# Side-chain requirements of a nanobody against an Hpt domain

The helical site on this Hpt domain-containing protein from Rhodobacterales posed a problem of mixed chemistry. Leucine, phenylalanine and alanine lay among histidines and charged residues, so a binder had to cover nonpolar surface without stranding polar groups. All structures described here, and every gain, loss or neutral effect, were computational estimates rather than measurements.

Target sequence: MEQGVDTSGAAKLEAGFAKLRERFVEGLEEREEEFLNLLEVLNDPAQTEASADGIRAHAHKLHGLSGTLGYARLGSLAAQLEHHIDLILAGPRPLETGFLTELLDALLDEIQNILDDA

Starting nanobody sequence: QVQLQESGGGLVQAGGSLRLSCAASGSSISTDTIGWYRQAPGKQRELVAVILVDRIAYADSVKGRFTISRDNAKNTVYLQMDSLRPEDTAVYYCNAIGPDPSSHEYWGQGTQVTVSS

Predicted structure:
């Protein structure tokens, strides 16, 4: 185990963040696929609530990662999506999914923009 | 530490228009997702419009009638409400949600919109 404080740490810190961003972007295709699979069944009445909760959980995780790594637009969209789903899950049935779908579409477009720039 | 202040509510006849403002102070909201929500008496708060930079979405109930916009120089978001209906009667709130996982969402105090038939 390496001992001590590295006083050239700014360069190492930036290299470390760059690697974390690279791994995050590499994982976005899988996240995009997970969202699309959930969207596919969102309007099936038997699956709507489970799908919405799954989308919420993935949005929560994405919010947790995005801002720290510098993907502000993605993080903010994920947070609004999570918040909206929390509200509708606490509300009456049947679930209104139109706005959820529009927010998720916006999130997926932002994921694709990031992937296109990589 | 963002503080949000809504204004522009009031009493208006059905078919009329109002323009709501959500002015932010403390910090820039230029990278935040800004939402307009409304809450009628005895009902749950619902999202009606959202803006993130140049990306906009609306609830079906307000599409074609409401327009959200942002003026980053004034650190303010607007909701233009046209063709108002009695069912649009509610307290309207704006919120701001930033990208930082530790950020708290910020809410304004709300502004009353009352649409008379």

Numbering is sequential along each chain. Edited residues belong to the nanobody, and their contact partners to the target. Each variant was made from, and compared with, the best design so far, termed the parent.

## Variant 1

Val53Gly/Gly98Ala altered a CDR2 valine that lay against Arg73 and a CDR3 glycine whose backbone hydrogen-bonded to His63. According to the prediction, this variant bound worse than the parent. It had no reliable pose, so lost packing could not be distinguished from altered loop geometry.

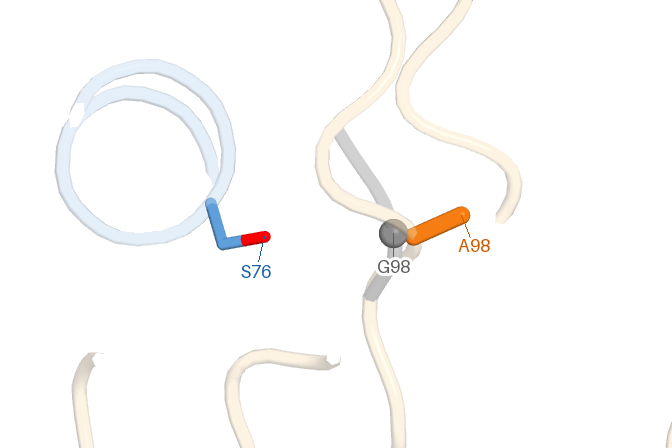
Gly98Ala superposed on the parent pose near Ser76, with old side chains gray, new ones orange and target residues blue. Only one of the repeated predictions is pictured each time, with dashes for its possible hydrogen bonds; some don't hold up in repeat predictions, and the text doesn't count them.

## Variant 2

In CDR1, Thr33 hydrogen-bonded to Gln80 and the backbone of Ser76 and Leu77, while Ile34 grazed Gln80; in CDR2, Ala57 touched Phe99. In the Thr33Asn/Ile34Val/Ala57Val variant, the predicted hold on the target was stronger, and it became the parent.

Asn33 kept only the Ser76 backbone bond and Val34 made no steady contact, but Val57 reached Glu102 as well as Phe99. Elsewhere, the binder's Tyr37 gained a hydrogen bond to His83, while its Asn95 lost one to Gln80. Fuller nonpolar packing by valine may have helped, although no edit was isolated.

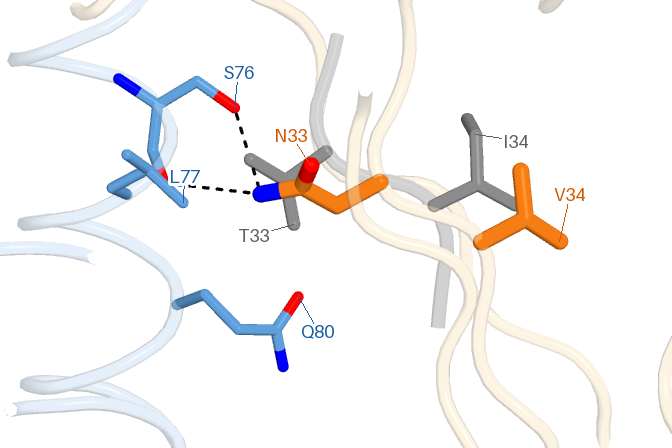
Thr33Asn and Ile34Val beside Ser76, Leu77 and Gln80.

## Variant 3

Asp54Gly/Val57Ala removed a CDR2 carboxylate at the edge of Arg73 and shortened the valine against Phe99 and Glu102. If these edits were adopted, the model indicated, the target would be held more weakly. The pose was uncertain; the result was compatible with a benefit from valine, but the loss of aspartate confounded it.

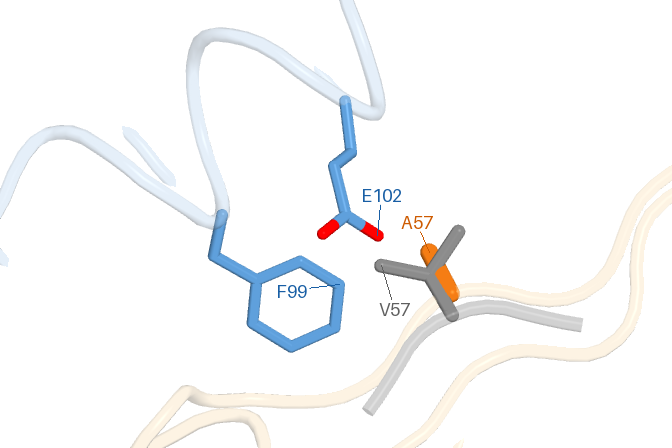
Val57Ala beside Phe99 and Glu102.

## Variant 4

Asp54Glu/Tyr58Arg changed two marginal CDR2 contacts, with Arg73 and Phe99 respectively. Following these edits, predicted binding was reduced. No dependable pose emerged, and such faint original contacts did not explain the decline.

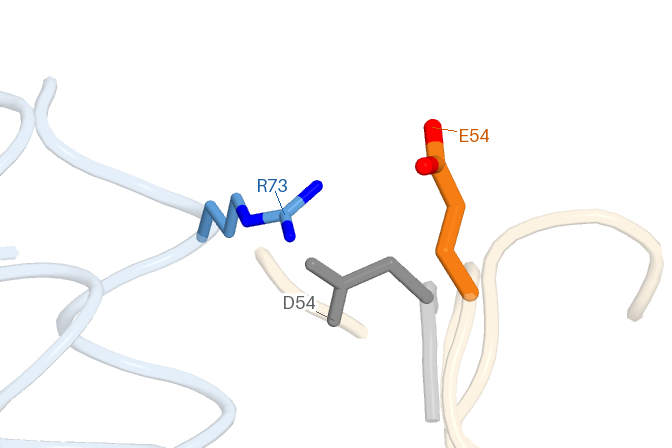
Asp54Glu superposed on the parent pose near Arg73.

## Variant 5

Leu52Thr/Ile97Leu/Gly98Lys affected a CDR2 leucine against Leu77, Gln80 and Leu103, a CDR3 isoleucine against Gln80 and His83, and the glycine now skirting Ser76. Per the model, the edits probably impaired recognition severely. The binder could not be placed confidently. Threonine may have covered the target leucines poorly, or lysine crowded the loop.

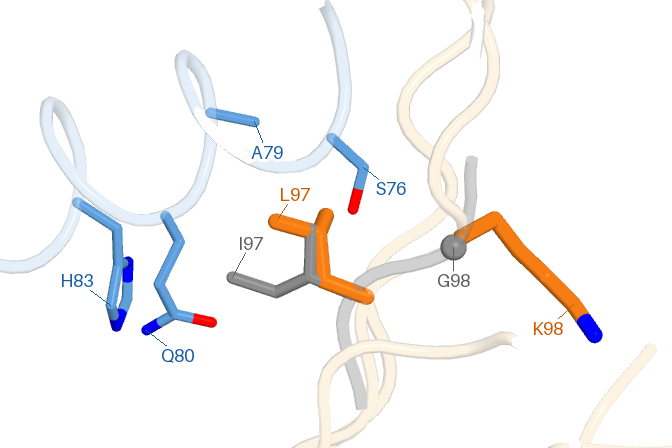
Ile97Leu and Gly98Lys superposed on the parent pose near Ser76, Ala79, Gln80 and His83.

## Variant 6

Asp54Glu/Ala59Val/Pro101Val lengthened the acid near Arg73, enlarged the CDR2 alanine on Phe99 and replaced a CDR3 proline resting on His63 and Gly67. The predicted binding outlook was strongly negative. Without a credible pose, crowding at Phe99 and loss of proline's backbone restraint remained conjectures.

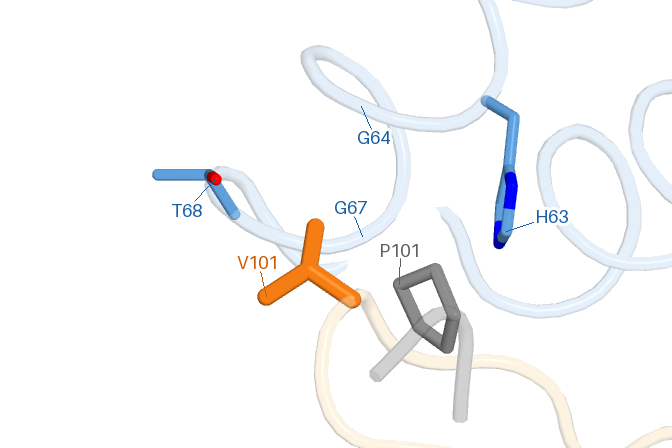
Pro101Val beside His63, Gly64, Gly67 and Thr68.

## Variant 7

Asn33Asp/Val57Thr/Gly98Leu altered the amide bonded to the Ser76 backbone, the valine on Phe99 and Glu102, and the glycine near Ser76. According to the prediction, binding was far worse than the parent's. No pose was trustworthy. Aspartate cannot ordinarily donate a side-chain hydrogen bond, and threonine is more polar than valine; either difference could have contributed.

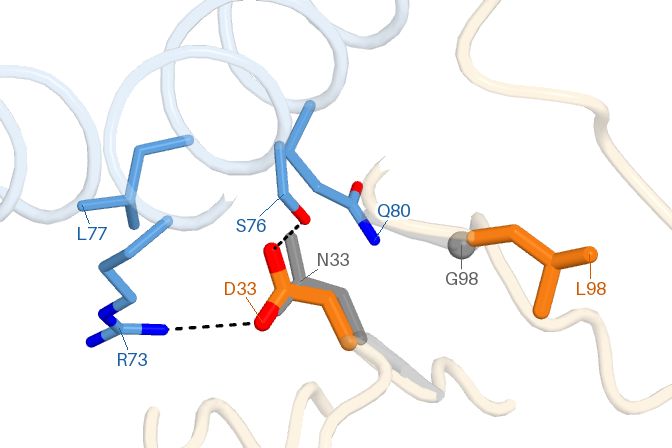
Asn33Asp and Gly98Leu with Arg73, Ser76, Leu77 and Gln80.

## Variant 8

Asn33Phe/Asp54Tyr/Gly98Tyr placed aromatic rings at the hydrogen bond to Ser76 and at the light contacts with Arg73 and Ser76. In this variant, the modelled hold was much weaker. Its placement was unresolved, perhaps because the rings needed more room than the small residues had occupied.

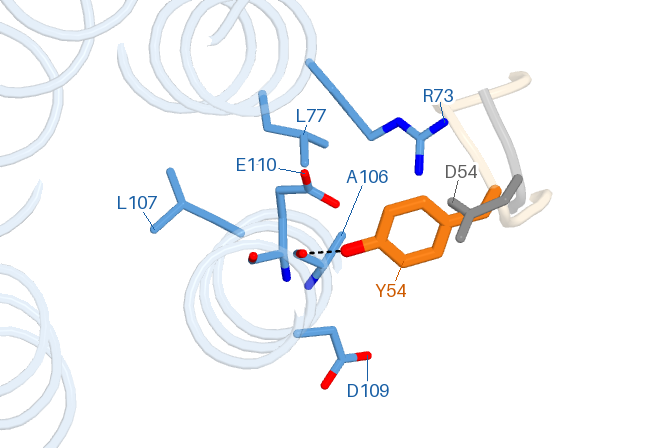
Asp54Tyr with Arg73, Leu77, Ala106, Leu107, Asp109 and Glu110.

## Variant 9

Asp54Tyr/Arg55Leu replaced the acid near Arg73 and a CDR2 arginine that lay on Ala106 and formed salt bridges with Asp105 and Asp109. Were both adopted, the target was expected to be held far more weakly. No reliable complex resulted, plausibly because neutral side chains could not complement these charges.

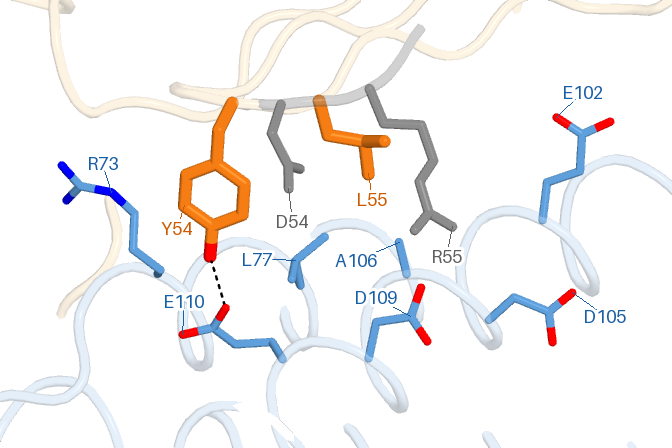
Asp54Tyr and Arg55Leu with Arg73, Leu77, Glu102, Asp105, Ala106, Asp109 and Glu110.

## Variant 10

Arg55Leu/Ile97Ser removed the same salt bridges and the isoleucine packing against Gln80 and His83. Following these edits, predicted binding was essentially unaltered, and the parent was retained.

The pose, however, had changed: Leu55 lay against Phe24 and Leu65, while Ser97 brushed Leu13 and Phe17. The tie therefore did not show that either original residue was dispensable at the original site.

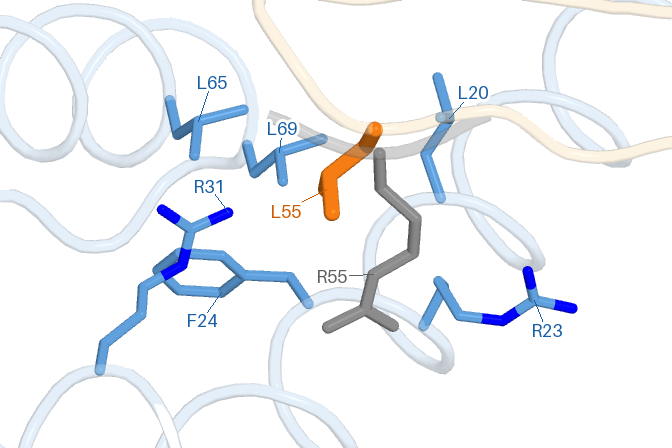
Arg55Leu, with the parent superposed on the variant pose, near Leu20, Arg23, Phe24, Arg31, Leu65 and Leu69.

## Variant 11

Val53Gly/Asp54Glu changed both the valine resting on Arg73 and the aspartate grazing it. Per the model, recognition was probably greatly impaired. The pose was undetermined. Each edit had appeared in earlier unfavorable combinations, suggesting a sensitive turn without identifying the responsible residue.

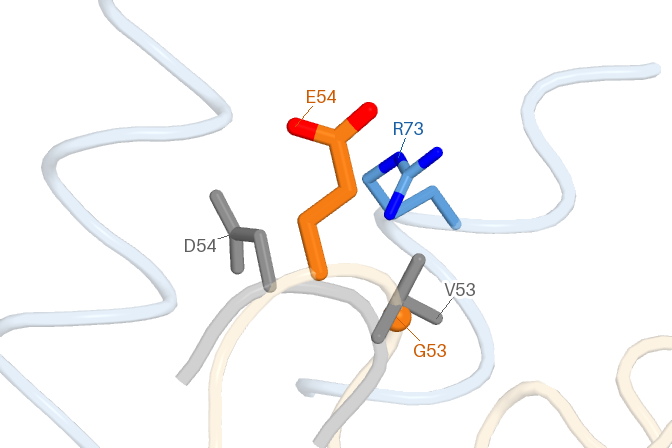
Val53Gly and Asp54Glu beside Arg73.

## Variant 12

Tyr58Leu/Glu105Met replaced the tyrosine at the margin of Phe99 and a CDR3 glutamate hydrogen-bonded to His83. The predicted binding outlook was strongly positive, and this variant became the parent.

Leu58 remained marginal, whereas Met105 packed against His83. The binder's Leu47 regained contact with His84, and its Leu52 lost Leu103. Methionine may have covered the imidazole without the cost of desolvating a carboxylate, although its effect was not separated from that of Leu58.

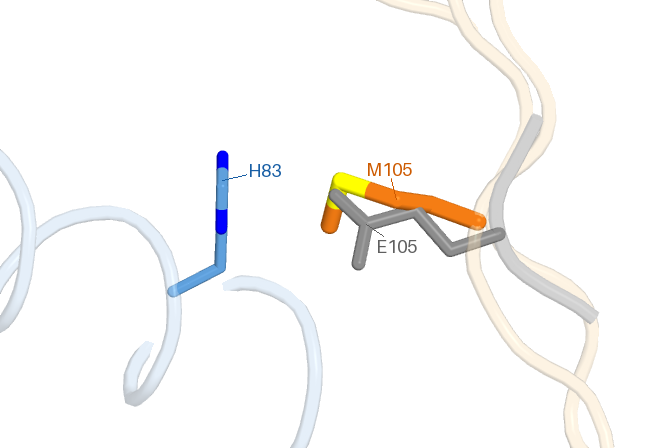
Glu105Met beside His83.

## Variant 13

Asn33Phe/Arg55Phe replaced the amide bonded to the Ser76 backbone and the arginine contacting Ala106 and Asp109. According to the prediction, the variant bound far worse than the parent. No convincing pose was found; phenylalanine could supply neither the hydrogen bond nor the salt bridge, a possible cause.

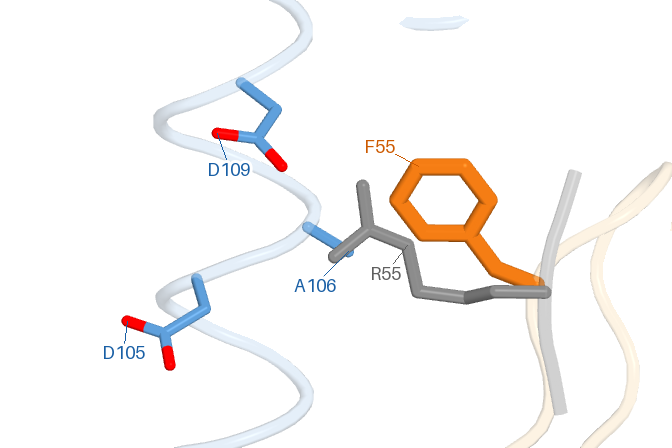
Arg55Phe superposed on the parent pose near Asp105, Ala106 and Asp109.

## Variant 14

Leu52Trp/Ile97Tyr enlarged the residues lying against Leu77 and against Ala79 and Gln80, respectively. In this variant, the computed hold on the target was much weaker.

Trp52 still touched Leu77, but Tyr97 moved to Ser76. The binder's Asn33 exchanged its bond to the Ser76 backbone for others to Ser76 and Gln80, and its framework lost contacts with His84 and Gly91. The rings may have displaced the binder from a closer fit.

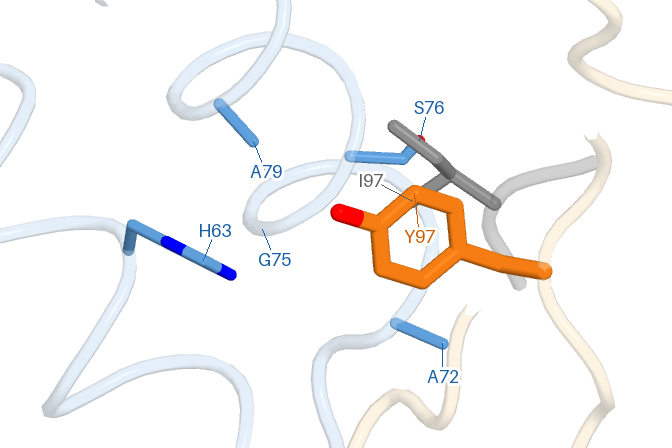
Ile97Tyr, with the parent superposed on the variant pose, near His63, Ala72, Gly75, Ser76 and Ala79.

## Variant 15

Val57Lys/Pro101His altered the valine on Phe99 and Glu102 and the proline on Gly67. If both were adopted, the model indicated, the target would be held far more weakly.

Lys57 kept the same partners without forming a salt bridge to Glu102, and His101 only brushed Gly67 and Thr68. An unpaired charge beside Phe99, or a looser CDR3, could have been responsible.

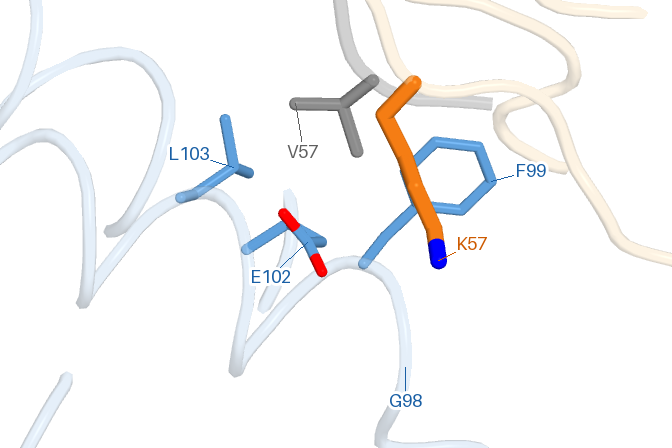
Val57Lys with Gly98, Phe99, Glu102 and Leu103.

## Variant 16

Asp32Ala/Ser102Tyr changed CDR1 and CDR3 residues that had no steady target contact. Following these edits, predicted binding was enhanced, and the variant became the parent.

Ala32 still made no steady contact, while Tyr102 hydrogen-bonded to His63 through its backbone and the binder's Pro101 left Gly67. Because the new bond did not involve the ring, loop rearrangement was a plausible explanation, as was removing a negative charge facing an acidic protein.

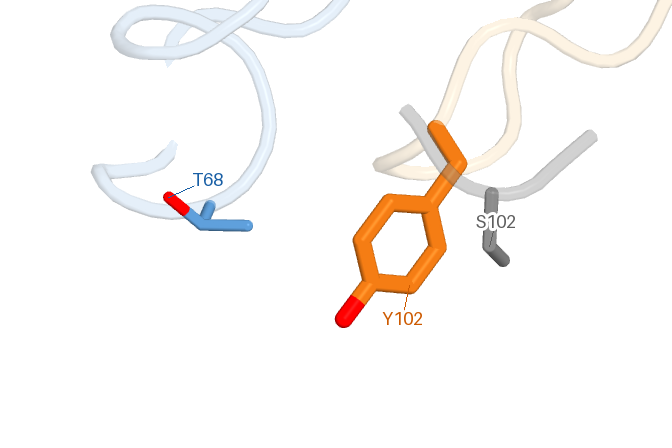
Ser102Tyr near Thr68.

## Variant 17

In this parent, Asp54 formed a salt bridge with Arg73, and Arg55 paired with Asp105 and Asp109 while touching Ala106. Per the model, Asp54Tyr/Arg55Tyr probably impaired recognition severely.

Tyr54 lay against Arg73, and Tyr55 packed against Ala106 and Asp109, hydrogen-bonding to the latter. These neutral contacts apparently could not replace the ion pairs.

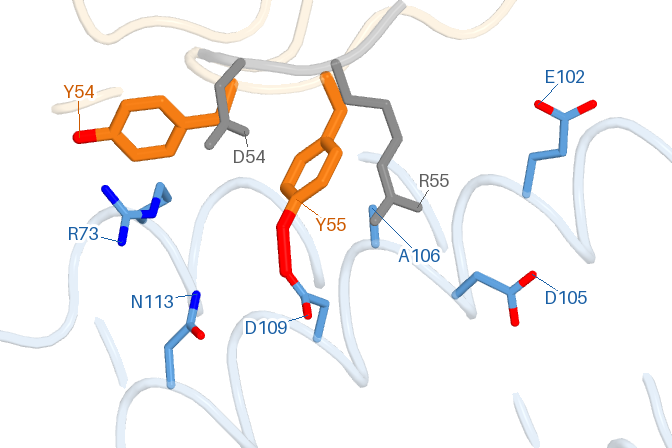
Asp54Tyr and Arg55Tyr with Arg73, Glu102, Asp105, Ala106, Asp109 and Asn113.

## Variant 18

Asp54Phe/Arg55Lys altered the same salt-bridging residues while retaining the positive charge. The predicted binding outlook was negative.

Phe54 rested on Arg73, and Lys55 hydrogen-bonded to the Glu102 backbone instead of pairing with the aspartates. Arginine's reach and broad guanidinium group may have mattered, although the loss of Asp54 could also have explained the result.

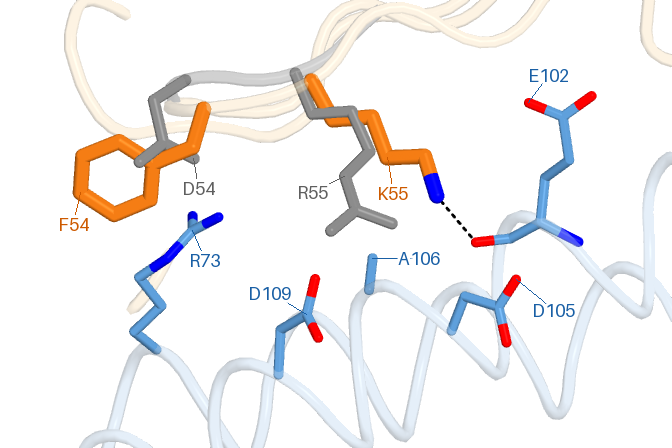
Asp54Phe and Arg55Lys with Arg73, Glu102, Asp105, Ala106 and Asp109.

## Variant 19

Leu52Arg/Tyr102Phe/Ser103Val changed the leucine on Leu77, the tyrosine backbone-bonded to His63, and a CDR3 serine that touched His63 and hydrogen-bonded to the Ser76 backbone. According to the prediction, binding was far worse than the parent's. The pose was unreliable; charge beside Leu77 and loss of the serine hydroxyl were both plausible causes.

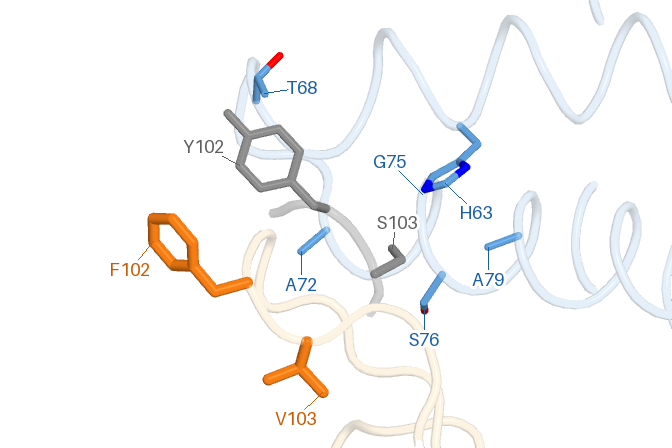
Tyr102Phe and Ser103Val superposed on the parent pose near His63, Thr68, Ala72, Gly75, Ser76 and Ala79.

## The resulting design

Variant 16 was best overall, carrying Asp32Ala/Thr33Asn/Ile34Val/Ala57Val/Tyr58Leu/Ser102Tyr/Glu105Met. It was predicted to bind far better than the starting nanobody, with a confidently modelled interface.

Final sequence: QVQLQESGGGLVQAGGSLRLSCAASGSSISTANVGWYRQAPGKQRELVAVILVDRIVLADSVKGRFTISRDNAKNTVYLQMDSLRPEDTAVYYCNAIGPDPYSHMYWGQGTQVTVSS

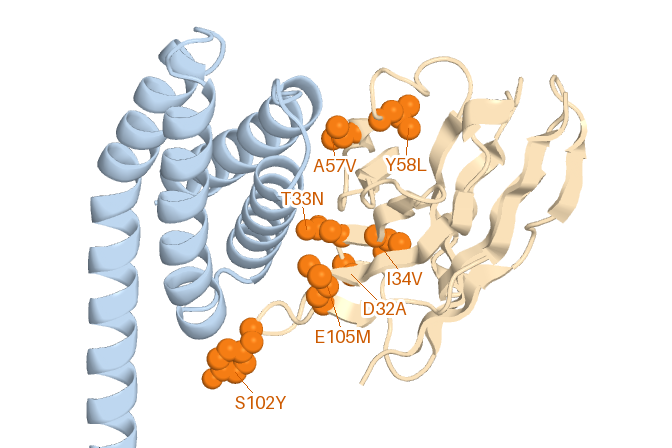
The whole final complex, with the target pale blue, the binder pale orange and side chains differing from the start as orange spheres.

## What the predictions favored

The predictions favored modestly sized nonpolar side chains across the interface: binder Leu52 on target Leu77, Ile97 on Ser76, Ala79 and Gln80, and Leu47, Val50, Val57 and Ala59 around Phe99. Target His83 was covered by binder Met105 and framework Tyr37.

Polar groups were favored where they had specific partners. Binder Asp54 paired with target Arg73, beside the packing of Val53, while Arg55 paired with Asp105 and Asp109, and Lys63 with Glu102. Binder Asn33 and Ser103 bonded to the target's Ser76 backbone, and the backbone of binder Tyr102 to His63.

Combinations to avoid included those placing aromatic rings at binder positions 33, 52, 54, 55 or 97, adding charge at 52 or 57, or replacing Val53, Gly98 or Pro101. Since edits were always made together, these preferences remained inferences about individual positions.